# A minibinder for a bacterial RelE/ParE family toxin

Let's begin with an arginine. It sits on a strand near the start of the target chain, a long, positively charged side chain at a site where most of the charges are negative. Beside that strand, two helices present a hydrophobic patch bordered by acidic residues. The protein is a RelE/ParE family toxin from a bacterial type II toxin-antitoxin system.

Here is the target: MSHRVYIRPEAEQDIEDAAAWYTQQRPGLGQAFLDEVVKSFEQIAEEPRLYPIVHRDTRRALINRFPFGVFYRIEPDFIVIVAVMHGSRDPQRWKQRT

And here is our starting binder, 69 residues long: DEEEEGDIDFLIFKIRLYIFQIKLALKELEEAEEEGDEEEREEEIKYIKKYIEEAIKIIEKLLKLLEKQ

Computed backbone of the complex, before any changes:
Amino acid sequence: MSHRVYIRPEAEQDIEDAAAWYTQQRPGLGQAFLDEVVKSFEQIAEEPRLYPIVHRDTRRALINRFPFGVFYRIEPDFIVIVAVMHGSRDPQRWKQRT
Amino acid sequence: DEEEEGDIDFLIFKIRLYIFQIKLALKELEEAEEEGDEEEREEEIKYIKKYIEEAIKIIEKLLKLLEKQ
Repeated sequence: MSHRVYIRPEAEQDIEDAAAWYTQQRPGLGQAFLDEVVKSFEQIAEEPRLYPIVHRDTRRALINRFPFGVFYRIEPDFIVIVAVMHGSRDPQRWKQRT
Repeated sequence: DEEEEGDIDFLIFKIRLYIFQIKLALKELEEAEEEGDEEEREEEIKYIKKYIEEAIKIIEKLLKLLEKQ
């Protein structure tokens, strides 16, 4: 069964910041990143328990082609996207949101 | 330029997210109707309307940016 997906404002900001950075590196790269984010959200919604728990009830789905993880939680009625962060970033940055 | 490209791309992304959320809510609405779960049916309709309204705001913003092109 599918769940509603809620993207926290902080996670939306994570995505915007990353996409803007990629656009500055090369035209079209930010769009490619955003495409992979949407695909990751679709995959999470379809199989929310497929991806491993990495801290407490927070799970991580790796984004294809980009070194980013989507951090999310499964709540009774919805999936909460908590963070979208580069793999080299300090884990405390997303753990503080959990 | 790069700033406007990024703005357009991100607005399109937000529209895609709202469409994705609407699709999920429509699936839940169909299930609620089949099960006779009136409370869930009304809740899903509420979310669908909200997502549509938010998507329209983003579409209007995108149109304004494209008119400057």

Every structure I describe is predicted, and every effect comes from a computed assessment of the interface, with nothing measured.

The binder lays its first helix across the site, while its second helix reaches that arginine, target R4. Each round mutates the best design so far, which I'll call the working design.

## The arginine and the second helix

Round one is E44W. Binder E44, on the second helix, forms a salt bridge with target R4. The E44W variant is predicted to bind far less tightly than the working design, so E44 stays.

The mutant can't be placed on the target with confidence, which leaves no new contacts to inspect. Presumably a bulky, neutral ring is a poor substitute for the arginine's charge partner.

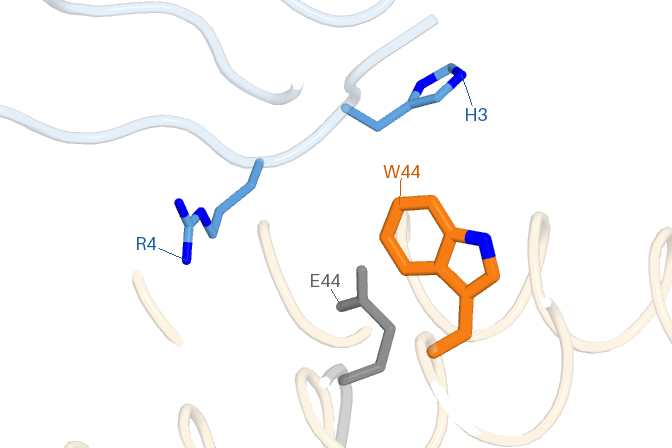
Binder E44W near target H3 and R4, with the old side chain gray, the new one orange and target residues blue. The close-ups each come from a single predicted structure, whose polar contacts are dashed; only those that persist from model to model count as bonds in the text.

## Along the first helix

Round two pairs D9A with Q21N, both on the first helix. Binder D9 rests against target Q31, and binder Q21 hydrogen-bonds to the backbone of target V5. If these mutations are made, the binder is expected to bind better, and we carry both forward.

A9 only grazes target Q31 and L34. N21 keeps the backbone bond and settles against target R4 and V5. Other contacts shift too: binder F13 gains target I7, while binder E40 loses its salt bridge to R4. The shorter amide may fit the strand more closely, or removing an acid may suit this acidic surface. We can't separate the two.

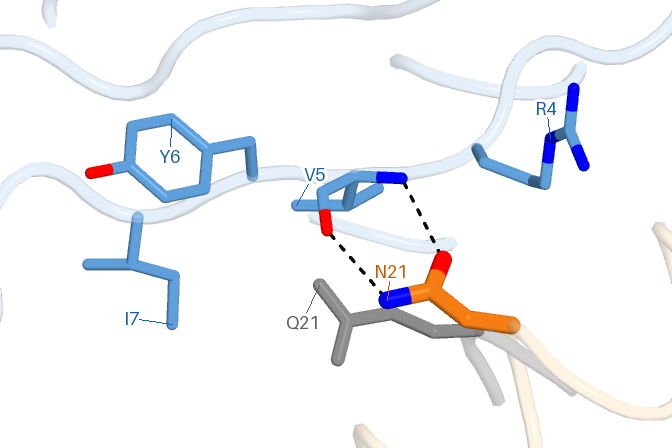
Binder Q21N with target R4, V5, Y6 and I7.

Round three, A9K, replaces that new alanine at the fringe of target Q31 and L34. On the prediction, I'd call A9K a loser for binding, by a wide margin. We keep the alanine.

Lysine makes the same glancing contacts. Binder Y51 picks up target R4, but binder E5 loses its hydrogen bond to the backbone of target G28. Perhaps the long side chain unsettles this end of the helix.

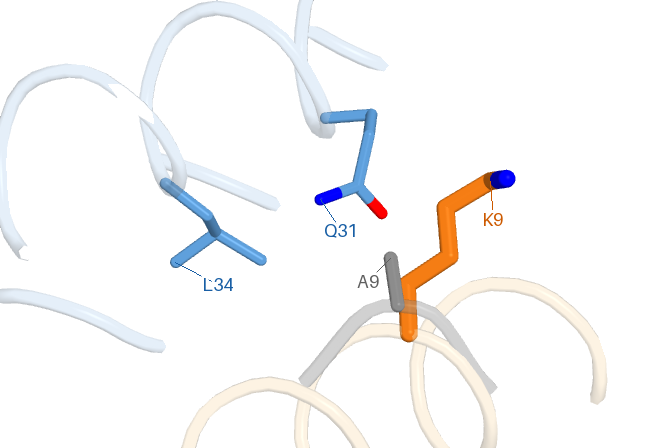
Binder A9K beside target Q31 and L34.

## The binder's phenylalanines

Round four is F10Y. Binder F10 lies against E12, I15, E16 and L34, on the target's helices. Under F10Y, the modelled interface becomes weaker, and the mutation is dropped.

Of those partners, tyrosine retains only E16, and binder F13 slips off target I7. The added hydroxyl is probably awkward to accommodate among the nonpolar side chains.

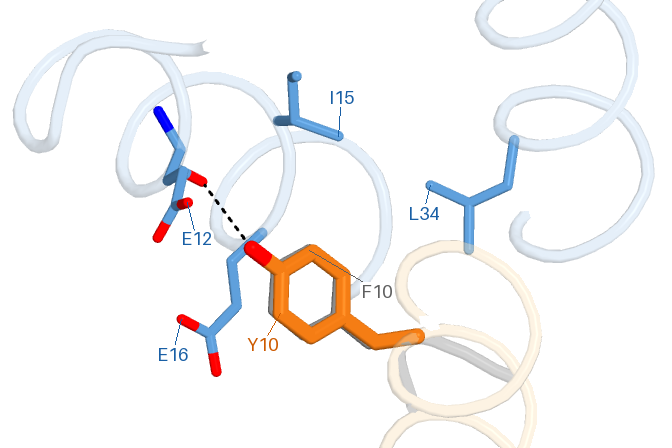
Binder F10Y among target E12, I15, E16 and L34.

For round five, let's talk about F13H. Binder F13 sits in a hydrophobic cluster of target I7, I15, L34, V37 and V38. The mutation hurts predicted binding badly, so F13 remains.

No reliable arrangement of the complex emerges. My reading is that histidine, smaller and more polar, finds no hydrogen-bonding partner among these side chains to repay the cost of burying it.

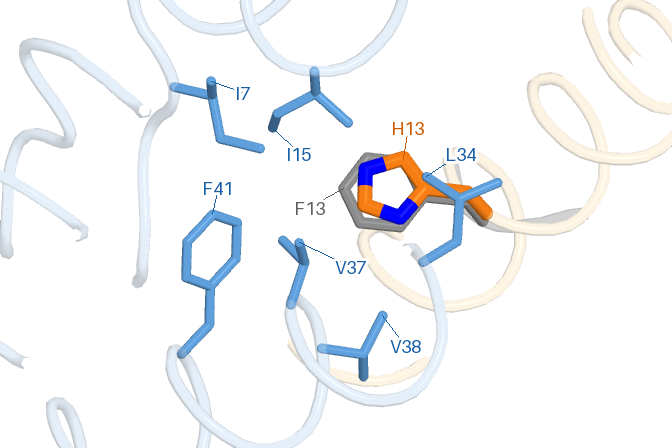
Binder F13H with target I7, I15, L34, V37, V38 and F41.

Round six combines F10W and F13L, changing both rings that share target I15 and L34. The binder bearing this pair is predicted to stick far worse than the working design, and we keep neither.

Again, the binder's placement is uncertain. Tryptophan may be too large, leucine may leave a gap, or both may contribute.

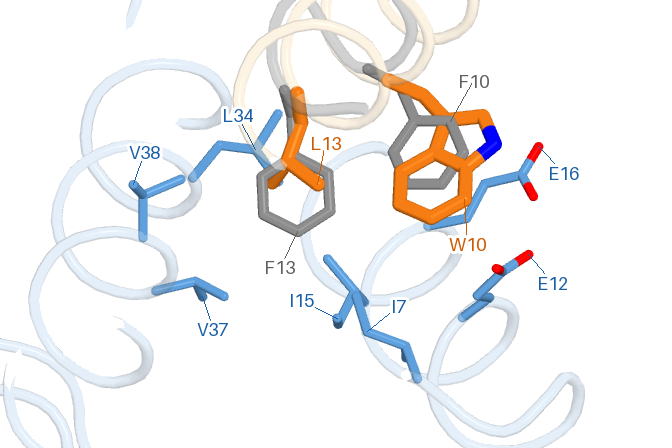
Binder F10W and F13L with target residues including I7, I15, L34 and V38.

Round seven is F20A, farther along the first helix, where binder F20 leans on target E42 and A45. By the prediction, the F20A variant should bind less tightly than the working design. F20 stays.

Alanine makes no lasting contact with the target, which suggests that this position needs a side chain with more reach.

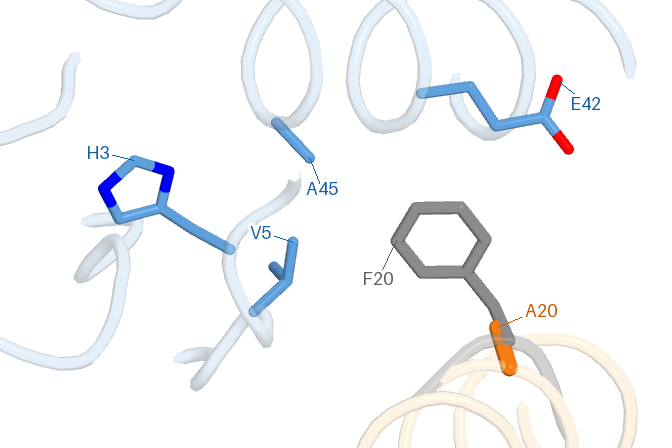
Binder F20A near target H3, V5, E42 and A45.

## The target's strand and neighboring helix

Round eight is A25D. Binder A25, on the first helix, just brushes target R4. If A25D is made, the binder is expected to bind better, and this becomes the working design.

The aspartate lies against R4 and forms a salt bridge with it. Binder L24 and E28 gain contact with target H3 and S2, respectively. The new charge pair is the likely benefit, apparently outweighing a close approach between two acids, binder E43 and target D77.

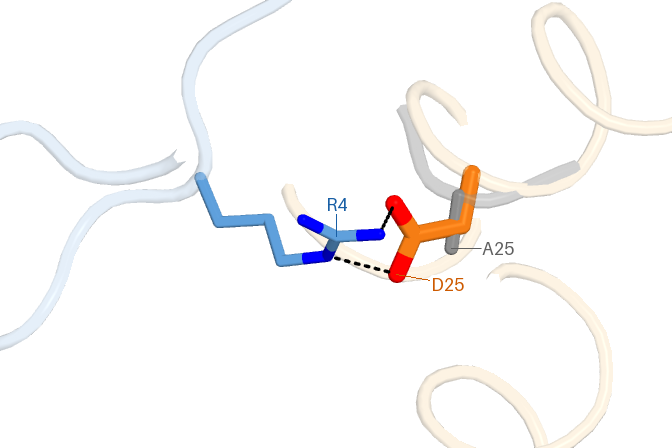
Binder A25D beside target R4.

Round nine is F10S. At this stage, binder F10 touches target E12, I15 and E16. I'd call F10S a heavy loser for predicted binding, so we set it aside.

Serine does make a hydrogen bond to target E16. That seems to be poor compensation for losing a broad nonpolar surface.

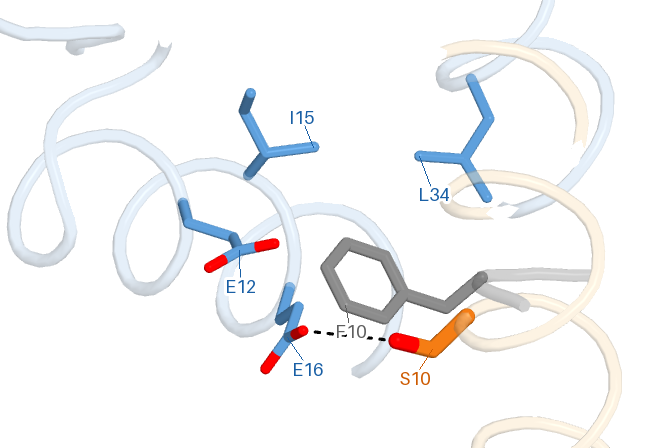
Binder F10S with target E12, I15, E16 and L34.

Round ten is N21Y. Binder N21 contacts target R4 and hydrogen-bonds to the backbone of target V5. Under N21Y, the computed interface becomes much weaker, and we retain asparagine.

Tyrosine touches V5, but the backbone bond is gone. Contacts rearrange along the helix, with binder F10 losing target I15 and binder F13 losing target I7. The large ring plausibly nudges the helix out of position.

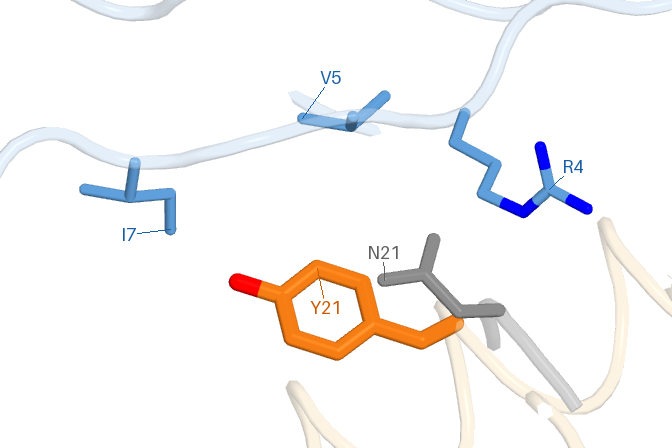
Binder N21Y against target R4, V5 and I7.

## The ends of the first helix

Round eleven brings G6H and E28D. Binder G6 scarcely reaches target T23, while binder E28 touches target S2 and hydrogen-bonds to it. This pair helps predicted binding, and both mutations join the working design.

H6 spreads across target E16, A19, A20 and T23, with a hydrogen bond to the backbone of A20. D28 keeps the bond to S2 with less contact overall, and binder F10 regains target L34. It is tempting to credit histidine with filling an empty space, but neither mutation is tried alone.

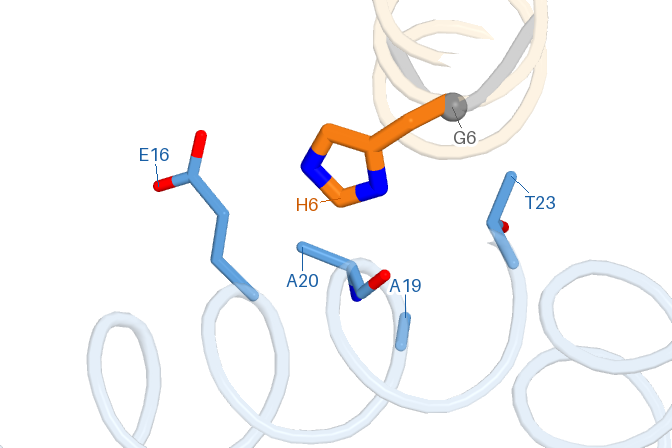
Binder G6H with target E16, A19, A20 and T23.

## The edge of the hydrophobic patch

Round twelve is F10A, with binder F10 once more against target E12, I15, E16 and L34. The binder bearing F10A is expected to stick far worse than the working design, so we discard it.

Alanine only skims L34, and binder F13 loses target I7. A new salt bridge from binder E43 to target R4 apparently can't make up for the missing bulk.

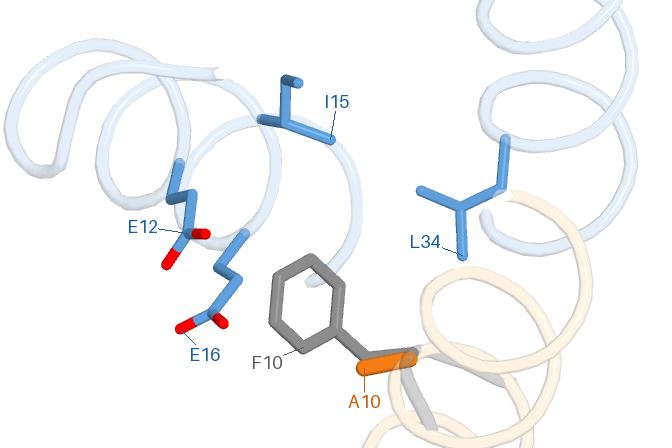
Binder F10A with target E12, I15, E16 and L34.

Round thirteen, F10M, replaces the same ring among the same neighbors. The F10M variant is predicted to bind about as well as the working design, which stays unchanged.

Methionine holds target E16 and L34 while giving up E12 and I15. A sizeable nonpolar side chain may be enough here, even without a ring.

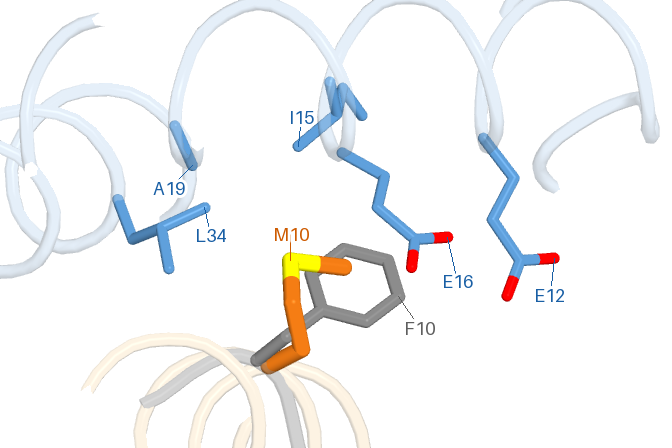
Binder F10M with target E12, I15, E16, A19 and L34.

Round fourteen is F10I, offering a branched side chain to the ring's partners, target E12, I15, E16 and L34. If F10I is made, the binder is expected to bind about equally well. We continue with phenylalanine.

Isoleucine also contacts E16 and L34, and binder K14 gains a salt bridge to target E16. Hydrophobic bulk again looks like the requirement.

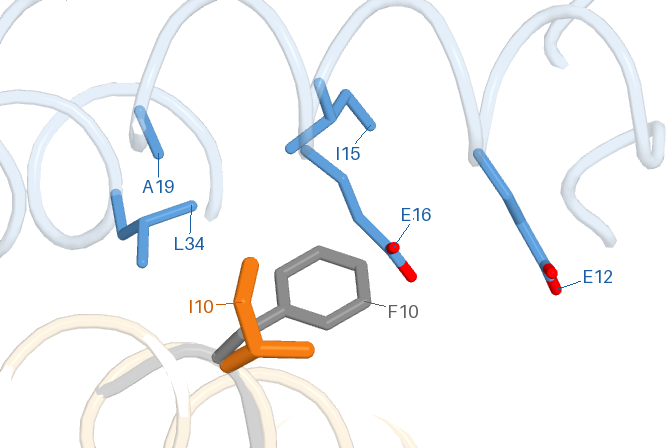
Binder F10I with target E12, I15, E16, A19 and L34.

## Around the rim

Round fifteen combines E40K and K68L on the binder's second helix. Neither original residue has a consistent target contact in the working design. I'd call this pair neutral for predicted binding, and it isn't carried forward.

L68 remains out of contact. K40 comes near target R4, positive beside positive, with no evident net cost. Perhaps a flexible lysine at the rim is well screened by water.

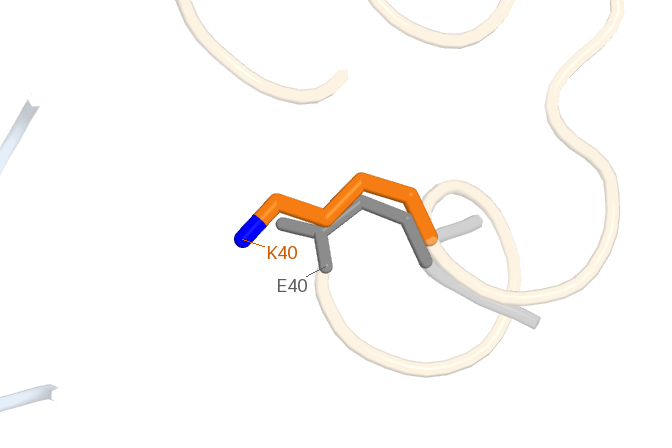
Binder E40K, with no target residue close enough to be drawn.

Round sixteen combines F10M with I12R. Binder F10 meets target E12, I15, E16 and L34, whereas binder I12 has no regular partner on the target. Under these mutations, the modelled interface becomes neither appreciably stronger nor weaker, so the working design stands.

M10 again touches E16 and L34, and R12 hydrogen-bonds to target Q31. Binder A9 also gains Q31, and binder F13 gains target F41. Since F10M alone is neutral, I12R seems to add little, and the contacts don't explain why.

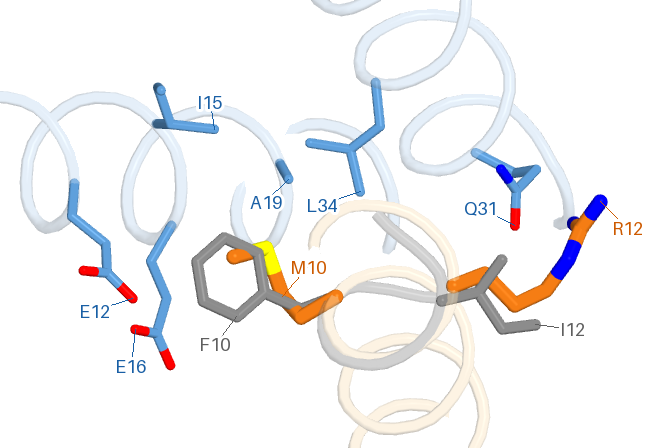
Binder F10M and I12R with target E12, I15, E16, A19, Q31 and L34.

## The whole interface

The best design overall comes from round eleven. It carries G6H, D9A, Q21N, A25D and E28D, its interface is confidently modelled, and it is predicted to bind far better than the start.

Here is its sequence: DEEEEHDIAFLIFKIRLYIFNIKLDLKDLEEAEEEGDEEEREEEIKYIKKYIEEAIKIIEKLLKLLEKQ

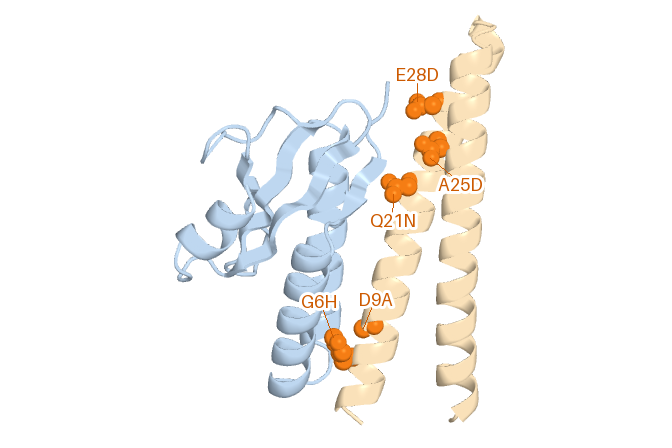
The final complex, with the target pale blue, the binder pale orange and side chains that differ from the start as orange spheres.

So what does this target want? At the center, the predictions favor phenylalanine at binder position 13, buried in the hydrophobic patch. Position 10 needs nonpolar bulk, with phenylalanine, methionine and isoleucine about equal, and position 20 does better with phenylalanine than with alanine.

Along the strand, they favor a compact amide at binder position 21 for the backbone of target V5, and acids at 25 and 44 for target R4. Histidine at 6, alanine at 9, asparagine at 21 and aspartate at 28 all belong to the favored binder, though each arrives as half of a pair. Binder K14 and R16 form salt bridges with target E12 and D35, but their contributions go untested.

The predictions argue against small or hydroxyl-bearing side chains at binder position 10, histidine at 13, lysine at 9, tyrosine at 21 and tryptophan at 44. They favor a binder that covers the hydrophobic patch, keeps its hydrogen bond to the strand and gives that arginine acidic partners.